An exposed hydrophobic side chain gives a binder something to cover, but when charged groups and bare backbone lie beside it, covering it risks cutting them off from water with no new partner. That was the problem posed by this site on ribosome-binding factor A from the Parcubacteria group, where phenylalanines and valines sit among acidic and basic residues. The binder was a nanobody, and each mutant was built on the working design, the best one up to that point. All structures and binding outcomes here came from computation, and none was measured.

Target sequence: MKERRRERLASFIREELPDFFKQEFDVLVNVLISILHIEITESGARTDVFVSVFPDDHKEQVAKALKMRENKAAHFLRSRLRSKYAPAVRFHVR

Starting nanobody: QVQLQESGGGLVQAGGSLRLSCAASGNSISNYAIGWYRQAPGKEREFVAAIDSGGRTKYADSVKGRFTISRDNAKNTVYLQMNSLKPEDTAVYYCASSLSIYWGQGTQVTVSS

A model of the two together, with the target as the first chain:
């Protein structure tokens, strides 16, 4: 996948993924989840999403919840991209 | 759902101070974590400061010791006190909760040298 296309895709995911967080975590008003950066593999097969969690003592809870929702996130993004295929999604809590 | 409105921006000389307000409506923010973010022209939006429901805070390294985030649950408002302002702090400032999907208009802070 060309570097410019990867950059545009990462920018799109950054703008759309907050809606997924709202959909899945609407009861977690006491936590901020923020996207630090997004990396897409050269093949385009995987999107790695790096997030921060505040306050820090919620990191493990959020990491577990995000892990359980990686397939849902991929489906969400494929729907927003209106494409036959979307990269697999992997969340990394920093 | 809570709705947030930023105010308090303006033009200030380097070394000056401003206090930004993030006023909430539609629900109490007593259980909410609230963050301040900023975006300068041509740059991505960046984290500035956050406060949780218990009053714990976090700051970006670039603002530590100069900015103070606080909350007043009785007024349903979060504040960002910005001291020792630098030209590098020039940006549109936004507040957000974990559930806010809209970044409002923000409030412009311009720091002249």
């Amino acid at each position: 996948m060309k570097e410019r296309r990867r950059e545009r895709l990462a920018s799109f995911i950054r703008e759309e993924l907050p809606d997924f967080f709202k959909q899945e975590f609407d009861v977690l008003v006491n936590v901020l989840i923020s996207i630090l950066h997004i990396e897409i593999t050269e093949s385009g097969a995987r999107t790695d999403v790096f997030v921060s969690v505040f306050p820090d003592d919620h990191k493990e809870q959020v990491a577990k919840a995000l892990k359980m929702r990686e397939n849902k996130a991929a489906h969400f993004l494929r729907s927003r991209l209106r494409s036959k295929y979307a990269p697999a999604v992997r969340f990394h809590v920093r | 759902q809570v709705q947030l409105q930023e105010s308090g921006g303006g033009l200030v000389q380097a070394g000056g101070s401003l206090r930004l307000s993030c006023a909430a409506s539609g629900n109490s923010i007593s259980n909410y974590a609230i963050g301040w973010y900023r975006q300068a022209p041509g740059k991505e939006r960046e984290f500035v400061a956050a406060i949780d429901s218990g009053g714990r805070t976090k700051y970006a390294d670039s603002v530590k010791g100069r900015f103070t985030i606080s909350r007043d649950n009785a007024k349903n408002t979060v504040y960002l006190q910005m001291n020792s302002l630098k030209p590098e702090d020039t940006a549109v400032y936004y507040c957000a909760s974990s559930l806010s999907i809209y970044w409002g208009q923000g409030t412009q802070v311009t720091v002249s040298s």

Numbering runs sequentially along each chain, with no antibody scheme. In the starting model, the nanobody's CDR1 lay along the target's V29 to V31 loop, CDR2 gathered around target F54, and CDR3 reached target K22 and L28.

## Mutant 1: D52N+S98F

D52N+S98F was predicted to bind far worse, with no reliable placement on the target. In CDR2, D52 had rested against target F54 and P55, while S98 in CDR3 had hydrogen-bonded to the backbone of target L28. Either the lost charge or the added ring could have been responsible.

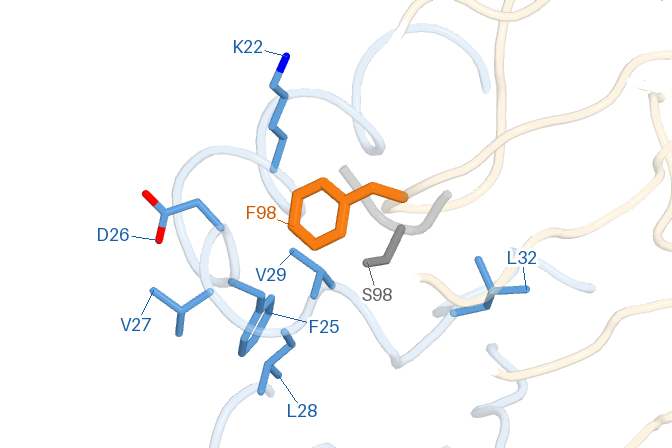
S98F near target F25, L28 and V29, with the old side chain in gray, the new one in orange and target residues in blue. The close-ups each come from a single predicted structure, whose polar contacts are dashed; the text counts only contacts that most of the models share.

## Mutant 2: I51P

With I51P, predicted binding was far worse, and the model could not settle on a complex. This CDR2 isoleucine had only grazed target F54. Proline removes a backbone NH and restricts the chain, so it may have distorted the support for its contacting neighbours.

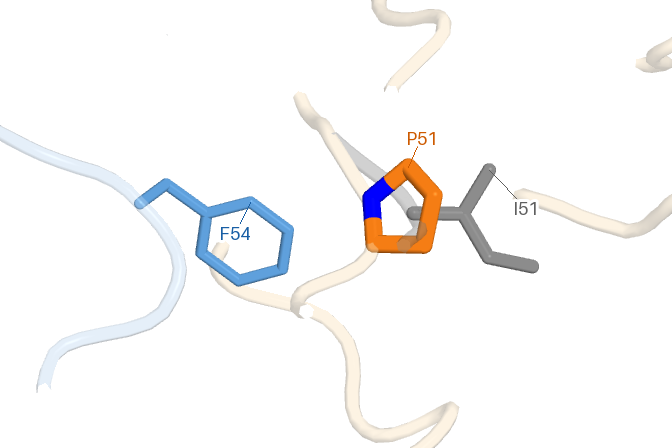
I51P beside target F54, with the mutant laid onto the earlier design's pose.

## Mutant 3: A50M+S98W

A50M+S98W was also expected to bind far worse and gave no trustworthy arrangement. A50 in CDR2 had sat against target F54, and S98 had bonded to the target's loop backbone. Both side chains grew considerably, so crowding was plausible at either position.

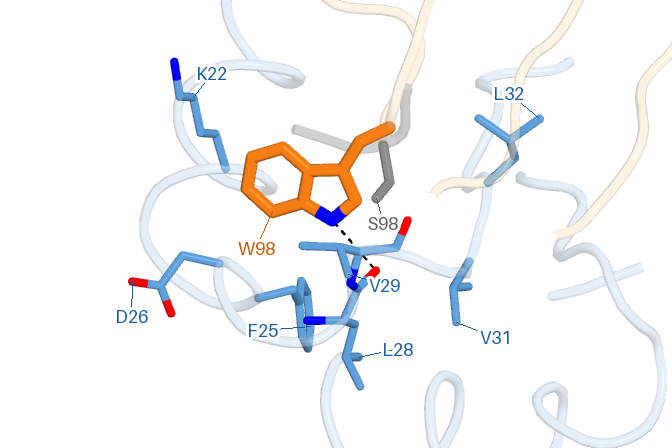
S98W near target F25, L28, V29 and V31.

## Mutant 4: G35A+T57D

The prediction for G35A+T57D was worse binding. Before and after, CDR1 position 35 only brushed target L32, and CDR2 position 57 only brushed target F54. The nanobody's S53 gained hydrogen bonds to target N30, but its A33 lost contact with target V31. These shifts did not reveal which substitution hurt.

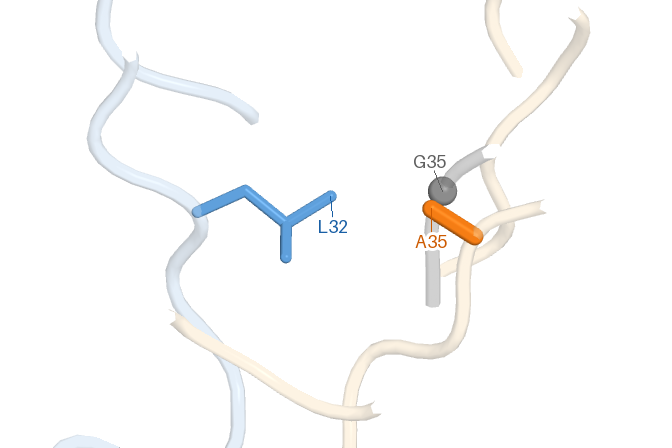
G35A beside target L32.

## Mutant 5: A50L+D52E

A50L+D52E was predicted to bind far worse, leaving no dependable model of the complex. Both original CDR2 residues had touched target F54. The substitutions kept their chemical character but added size, which suggested limited room around that ring.

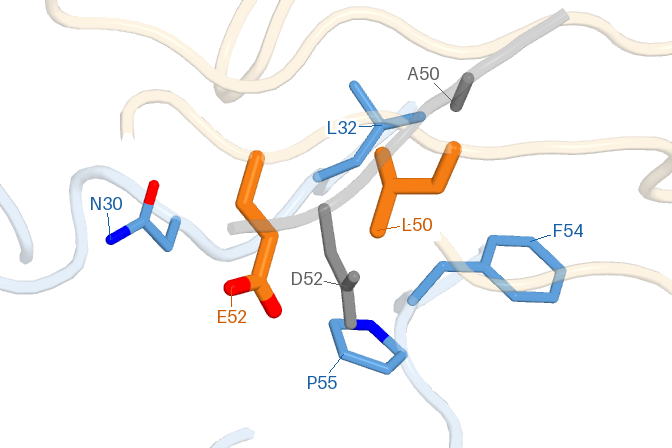
A50L and D52E near target N30, L32, F54 and P55.

## Mutant 6: A33R+I101L

Modelled binding was far worse for A33R+I101L, which found no convincing position on the target. A33 had made a backbone-to-backbone hydrogen bond with target V29 and nestled against N30 and V31, while I101 in CDR3 had touched target K22. A long, charged arginine in the alanine's close quarters seemed the likelier cause, though it was not tested alone.

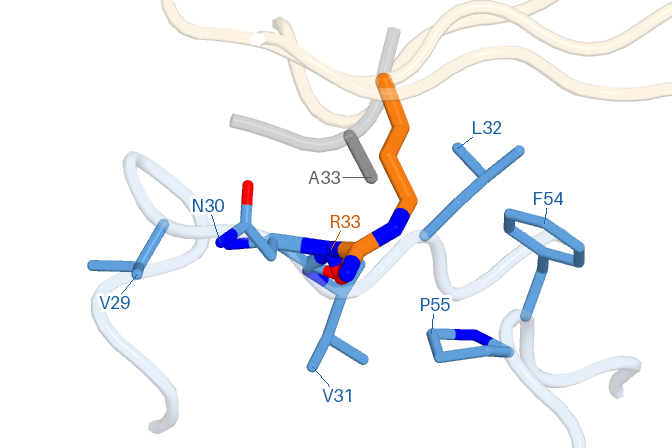
A33R among target V29, N30, V31, L32 and F54.

## Mutant 7: N31H+Y32T

N31H+Y32T left predicted binding about the same. Position 31 in CDR1 stayed on the fringe of target V29 and N30, and the threonine barely reached V29, which the tyrosine had lain against. New hydrogen bonds from the nanobody's A33 and S53 to target N30 may have compensated.

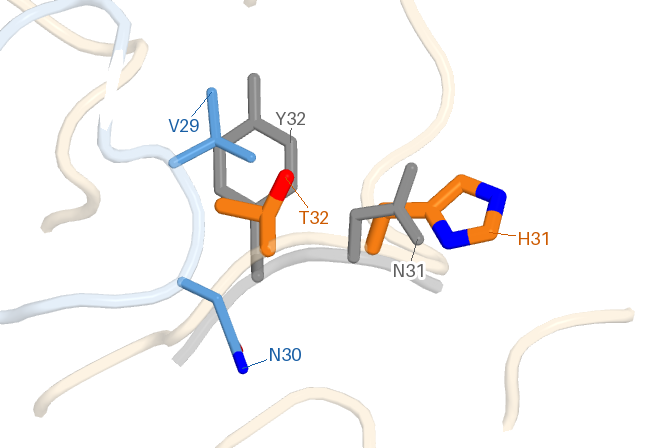
N31H and Y32T beside target V29 and N30.

## Mutant 8: S53D

S53D made no real difference to predicted binding. The CDR2 serine had no consistent target contact, and the aspartate only skimmed target N30. The new charge probably remained in water.

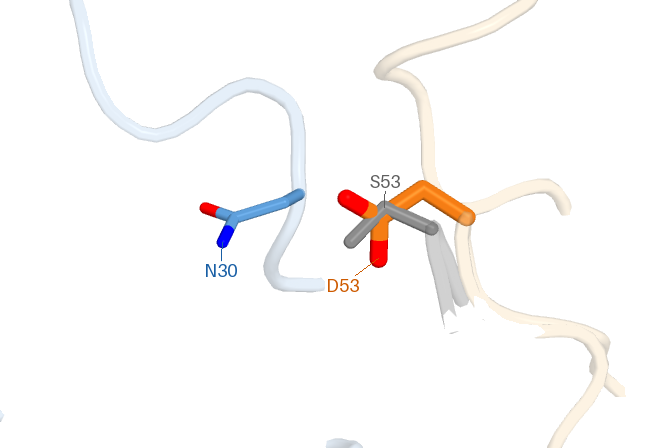
S53D beside target N30.

## Mutant 9: L99I

L99I was predicted to bind about as well as the working design and was not kept. This CDR3 leucine had lightly touched target K22 and F25, whereas isoleucine settled against target P18, F21 and I33. The contacts did not explain why that apparently fuller hydrophobic fit brought no gain.

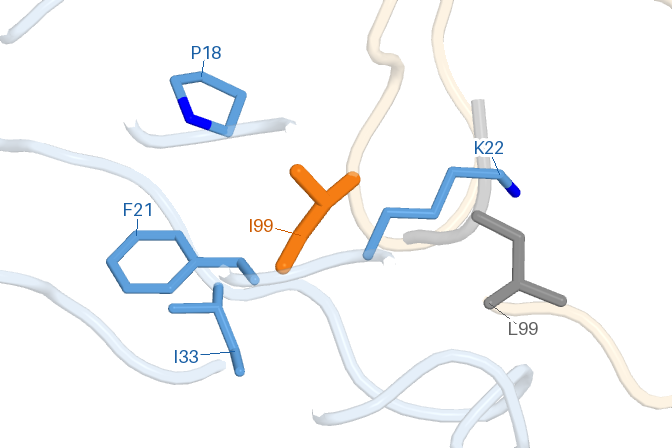
L99I near target P18, F21, K22 and I33, with the old binder laid onto the new pose.

## Mutant 10: Y32P

Y32P was predicted to bind worse. The tyrosine's contact with target V29 gave way to a faint one with N30. Next door, the nanobody's A33 lost its backbone bond to target V29 and its contact with V31, and its I101 left target K22. Since threonine had been tolerated here in mutant 7, proline's backbone constraint was a better suspect than the missing ring.

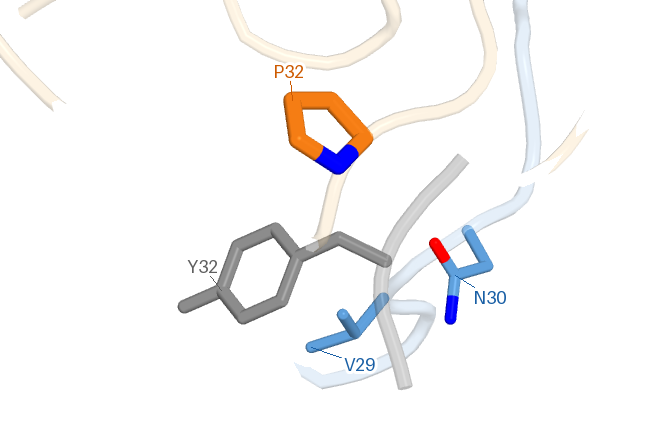
Y32P beside target V29 and N30.

## Mutant 11: S98L

S98L was predicted to bind better and became the working design. The serine's hydrogen bond to the backbone of target L28 was exchanged for leucine's contact with target F21 and F25. Covering those rings was probably worth more than a polar bond that water could replace. Elsewhere, the nanobody's framework R45 gained a salt bridge with target E15, while its I101 lost target K22.

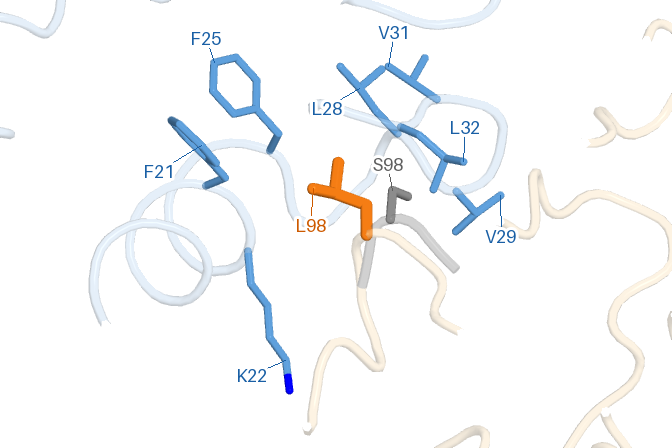
S98L among target F21, K22, F25, L28 and V29.

## Mutant 12: K58R

Predicted binding was better with K58R, which was carried forward. The CDR2 lysine had simply lain against target F54. Arginine kept that contact and added a hydrogen bond to the backbone of target V53 and a salt bridge with target D56. Its broad guanidinium group can serve several partners at once, which likely explained the gain. The nanobody's A33 also came into contact with F54.

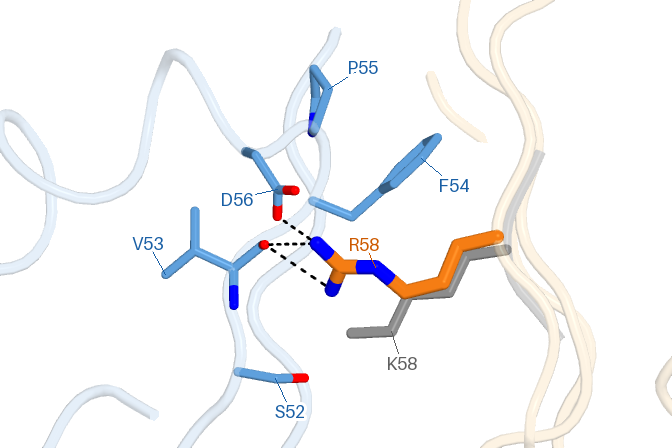
K58R beside target V53, F54 and D56.

## Mutant 13: I34M

I34M was predicted to bind far worse. Both residues at this CDR1 position made only glancing contact with target L32, but the neighbouring A33 lost target L32 and F54. Position 34 usually points into a nanobody's core, so methionine may have shifted the loop from beneath.

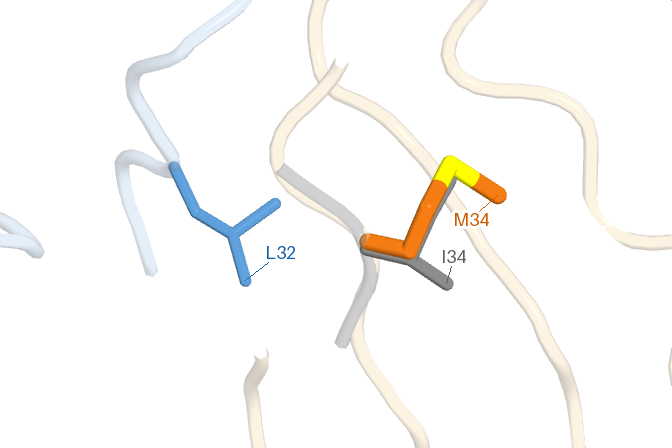
I34M beside target L32.

## Mutant 14: G54K+L99Q

G54K+L99Q was predicted to bind better and joined the working design. CDR2 position 54 had no consistent target contact as glycine or lysine. L99 had by now been lying against target K22, D26 and V29, with a backbone hydrogen bond to K22. Glutamine gave up K22 but kept the other two and hydrogen-bonded to the backbone of target D26 and L28.

The nanobody's D52 also gained a hydrogen bond to target N30, and its L98 reached target K22. An amide suited the exposed loop backbone, though a contribution from the lysine could not be excluded.

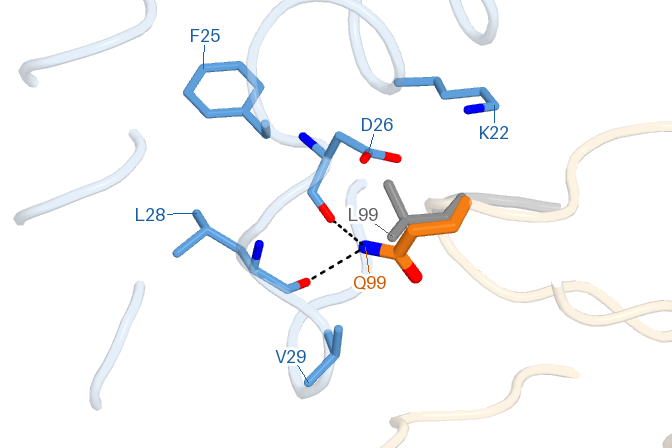
L99Q near target K22, D26, L28 and V29.

## Mutant 15: R56I+R58L

For R56I+R58L, the model predicted far worse binding. Both new CDR2 side chains touched target F54, but the salt bridges to target D57 and D56 vanished, along with the bond to V53's backbone and the contact with P55. The nanobody's A33, D52 and L98 lost contacts too. Hydrophobic contact apparently could not replace charge pairing at this acidic edge.

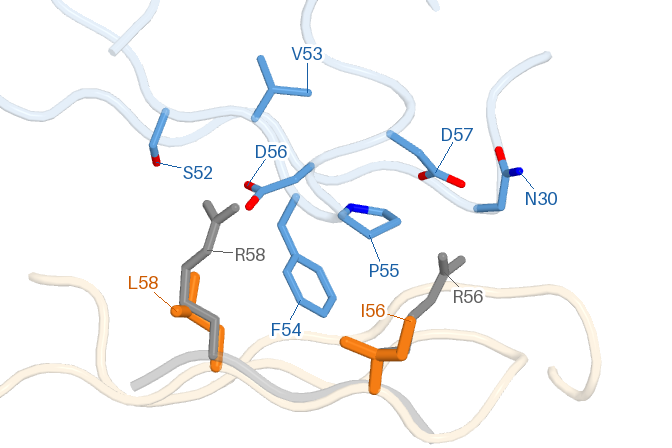
R56I and R58L near target V53, F54, P55, D56 and D57.

## Mutant 16: I101T

Predicted binding was essentially unchanged by I101T, and isoleucine stayed. It had been resting on target P18, while threonine leaned on target K22 instead. This end of CDR3 seemed able to accept a smaller, more polar residue.

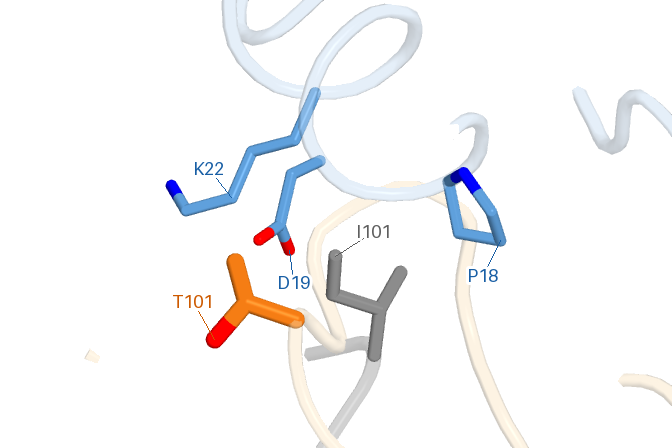
I101T near target P18, D19 and K22.

## Mutant 17: L98I

L98I came out about level in predicted binding and was not adopted. Leucine had touched target F21, K22, F25, V31 and I33. Isoleucine kept both phenylalanines and traded the rest for target D26 and V29, while the nanobody's Q99 lost its hold on target L28 and V29. Covering the rings appeared to matter more than the exact branching.

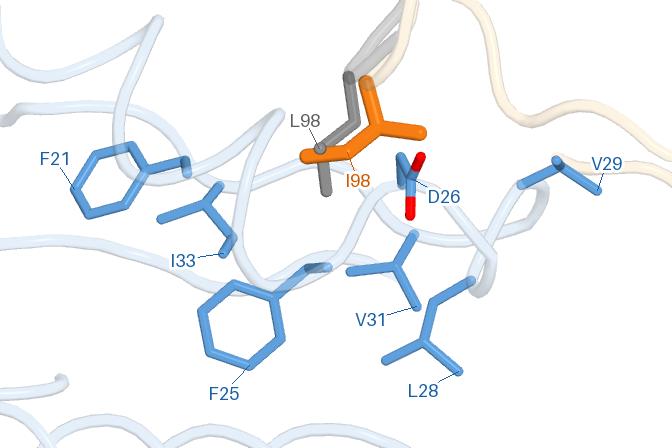
L98I among target F21, F25, D26, V29 and V31.

## Mutant 18: Q99M

Q99M was predicted to bind worse. Methionine reverted to the earlier leucine's contacts with target K22, D26 and V29, and lost glutamine's hydrogen bonds to the backbone of D26 and L28. The nanobody's L98 also slipped from target K22, F25 and V31. With K54 unchanged, this supported a role for the amide itself.

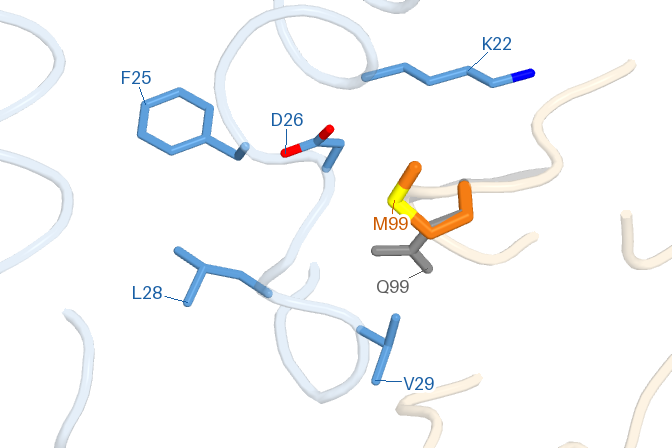
Q99M near target K22, F25, D26, L28 and V29.

## Mutant 19: Y32H+L98G

Worse binding was predicted for Y32H+L98G. Histidine preserved the contact with target V29, but glycine left target F21 and F25 and only skirted the nearby loop. The nanobody's Q99 moved against target F25 and bonded to the backbone of V31 and I33, while its A33, R45 and D52 each lost an interaction. Removing leucine was the likelier cause, although the pair was not separated.

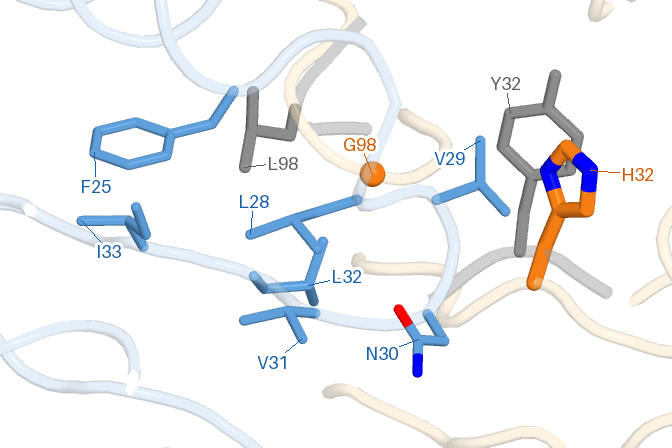
Y32H and L98G near target F25, V29, V31 and I33.

## What the predictions favor

The best design overall was mutant 14, carrying G54K+K58R+S98L+L99Q. It was predicted to bind far better than the starting nanobody, with a confidently modelled interface.

Final nanobody: QVQLQESGGGLVQAGGSLRLSCAASGNSISNYAIGWYRQAPGKEREFVAAIDSKGRTRYADSVKGRFTISRDNAKNTVYLQMNSLKPEDTAVYYCASLQSIYWGQGTQVTVSS

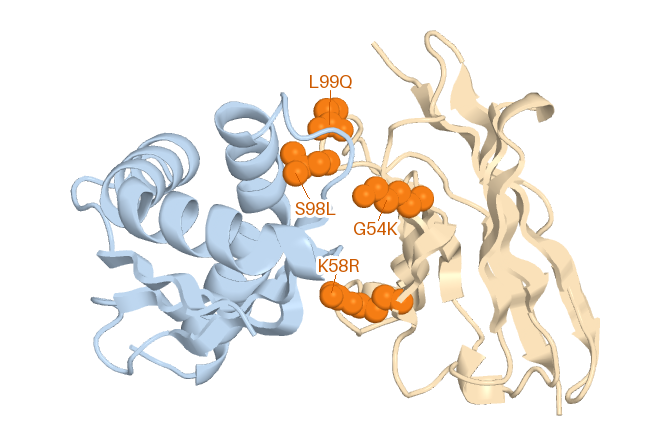
The whole final complex, with the target in pale blue, the nanobody in pale orange and side chains that differ from the start as orange spheres.

In CDR3, the predictions favored leucine or isoleucine at 98 to cover target F21 and F25, beside glutamine at 99 to hydrogen-bond with the target's loop backbone. In CDR2, they favored arginines at 56 and 58, paired with target D57 and D56. Between these regions, the small A33 and A50 and the short D52 fitted around target N30 and F54, with A33 bonding backbone to backbone with V29. The nanobody's framework added Y37 against target S34, E44 against R14 and R45 against E15, though none was varied.

Nanobody positions 31, 53 and 101 tolerated some change. The predictions argued against proline at 32 or 51 and methionine at 34 or 99. Less certainly, because the evidence came from paired substitutions, they argued against enlarging 33, 50 or 52, placing an aromatic ring or glycine at 98, and replacing the CDR2 arginines with hydrophobic residues.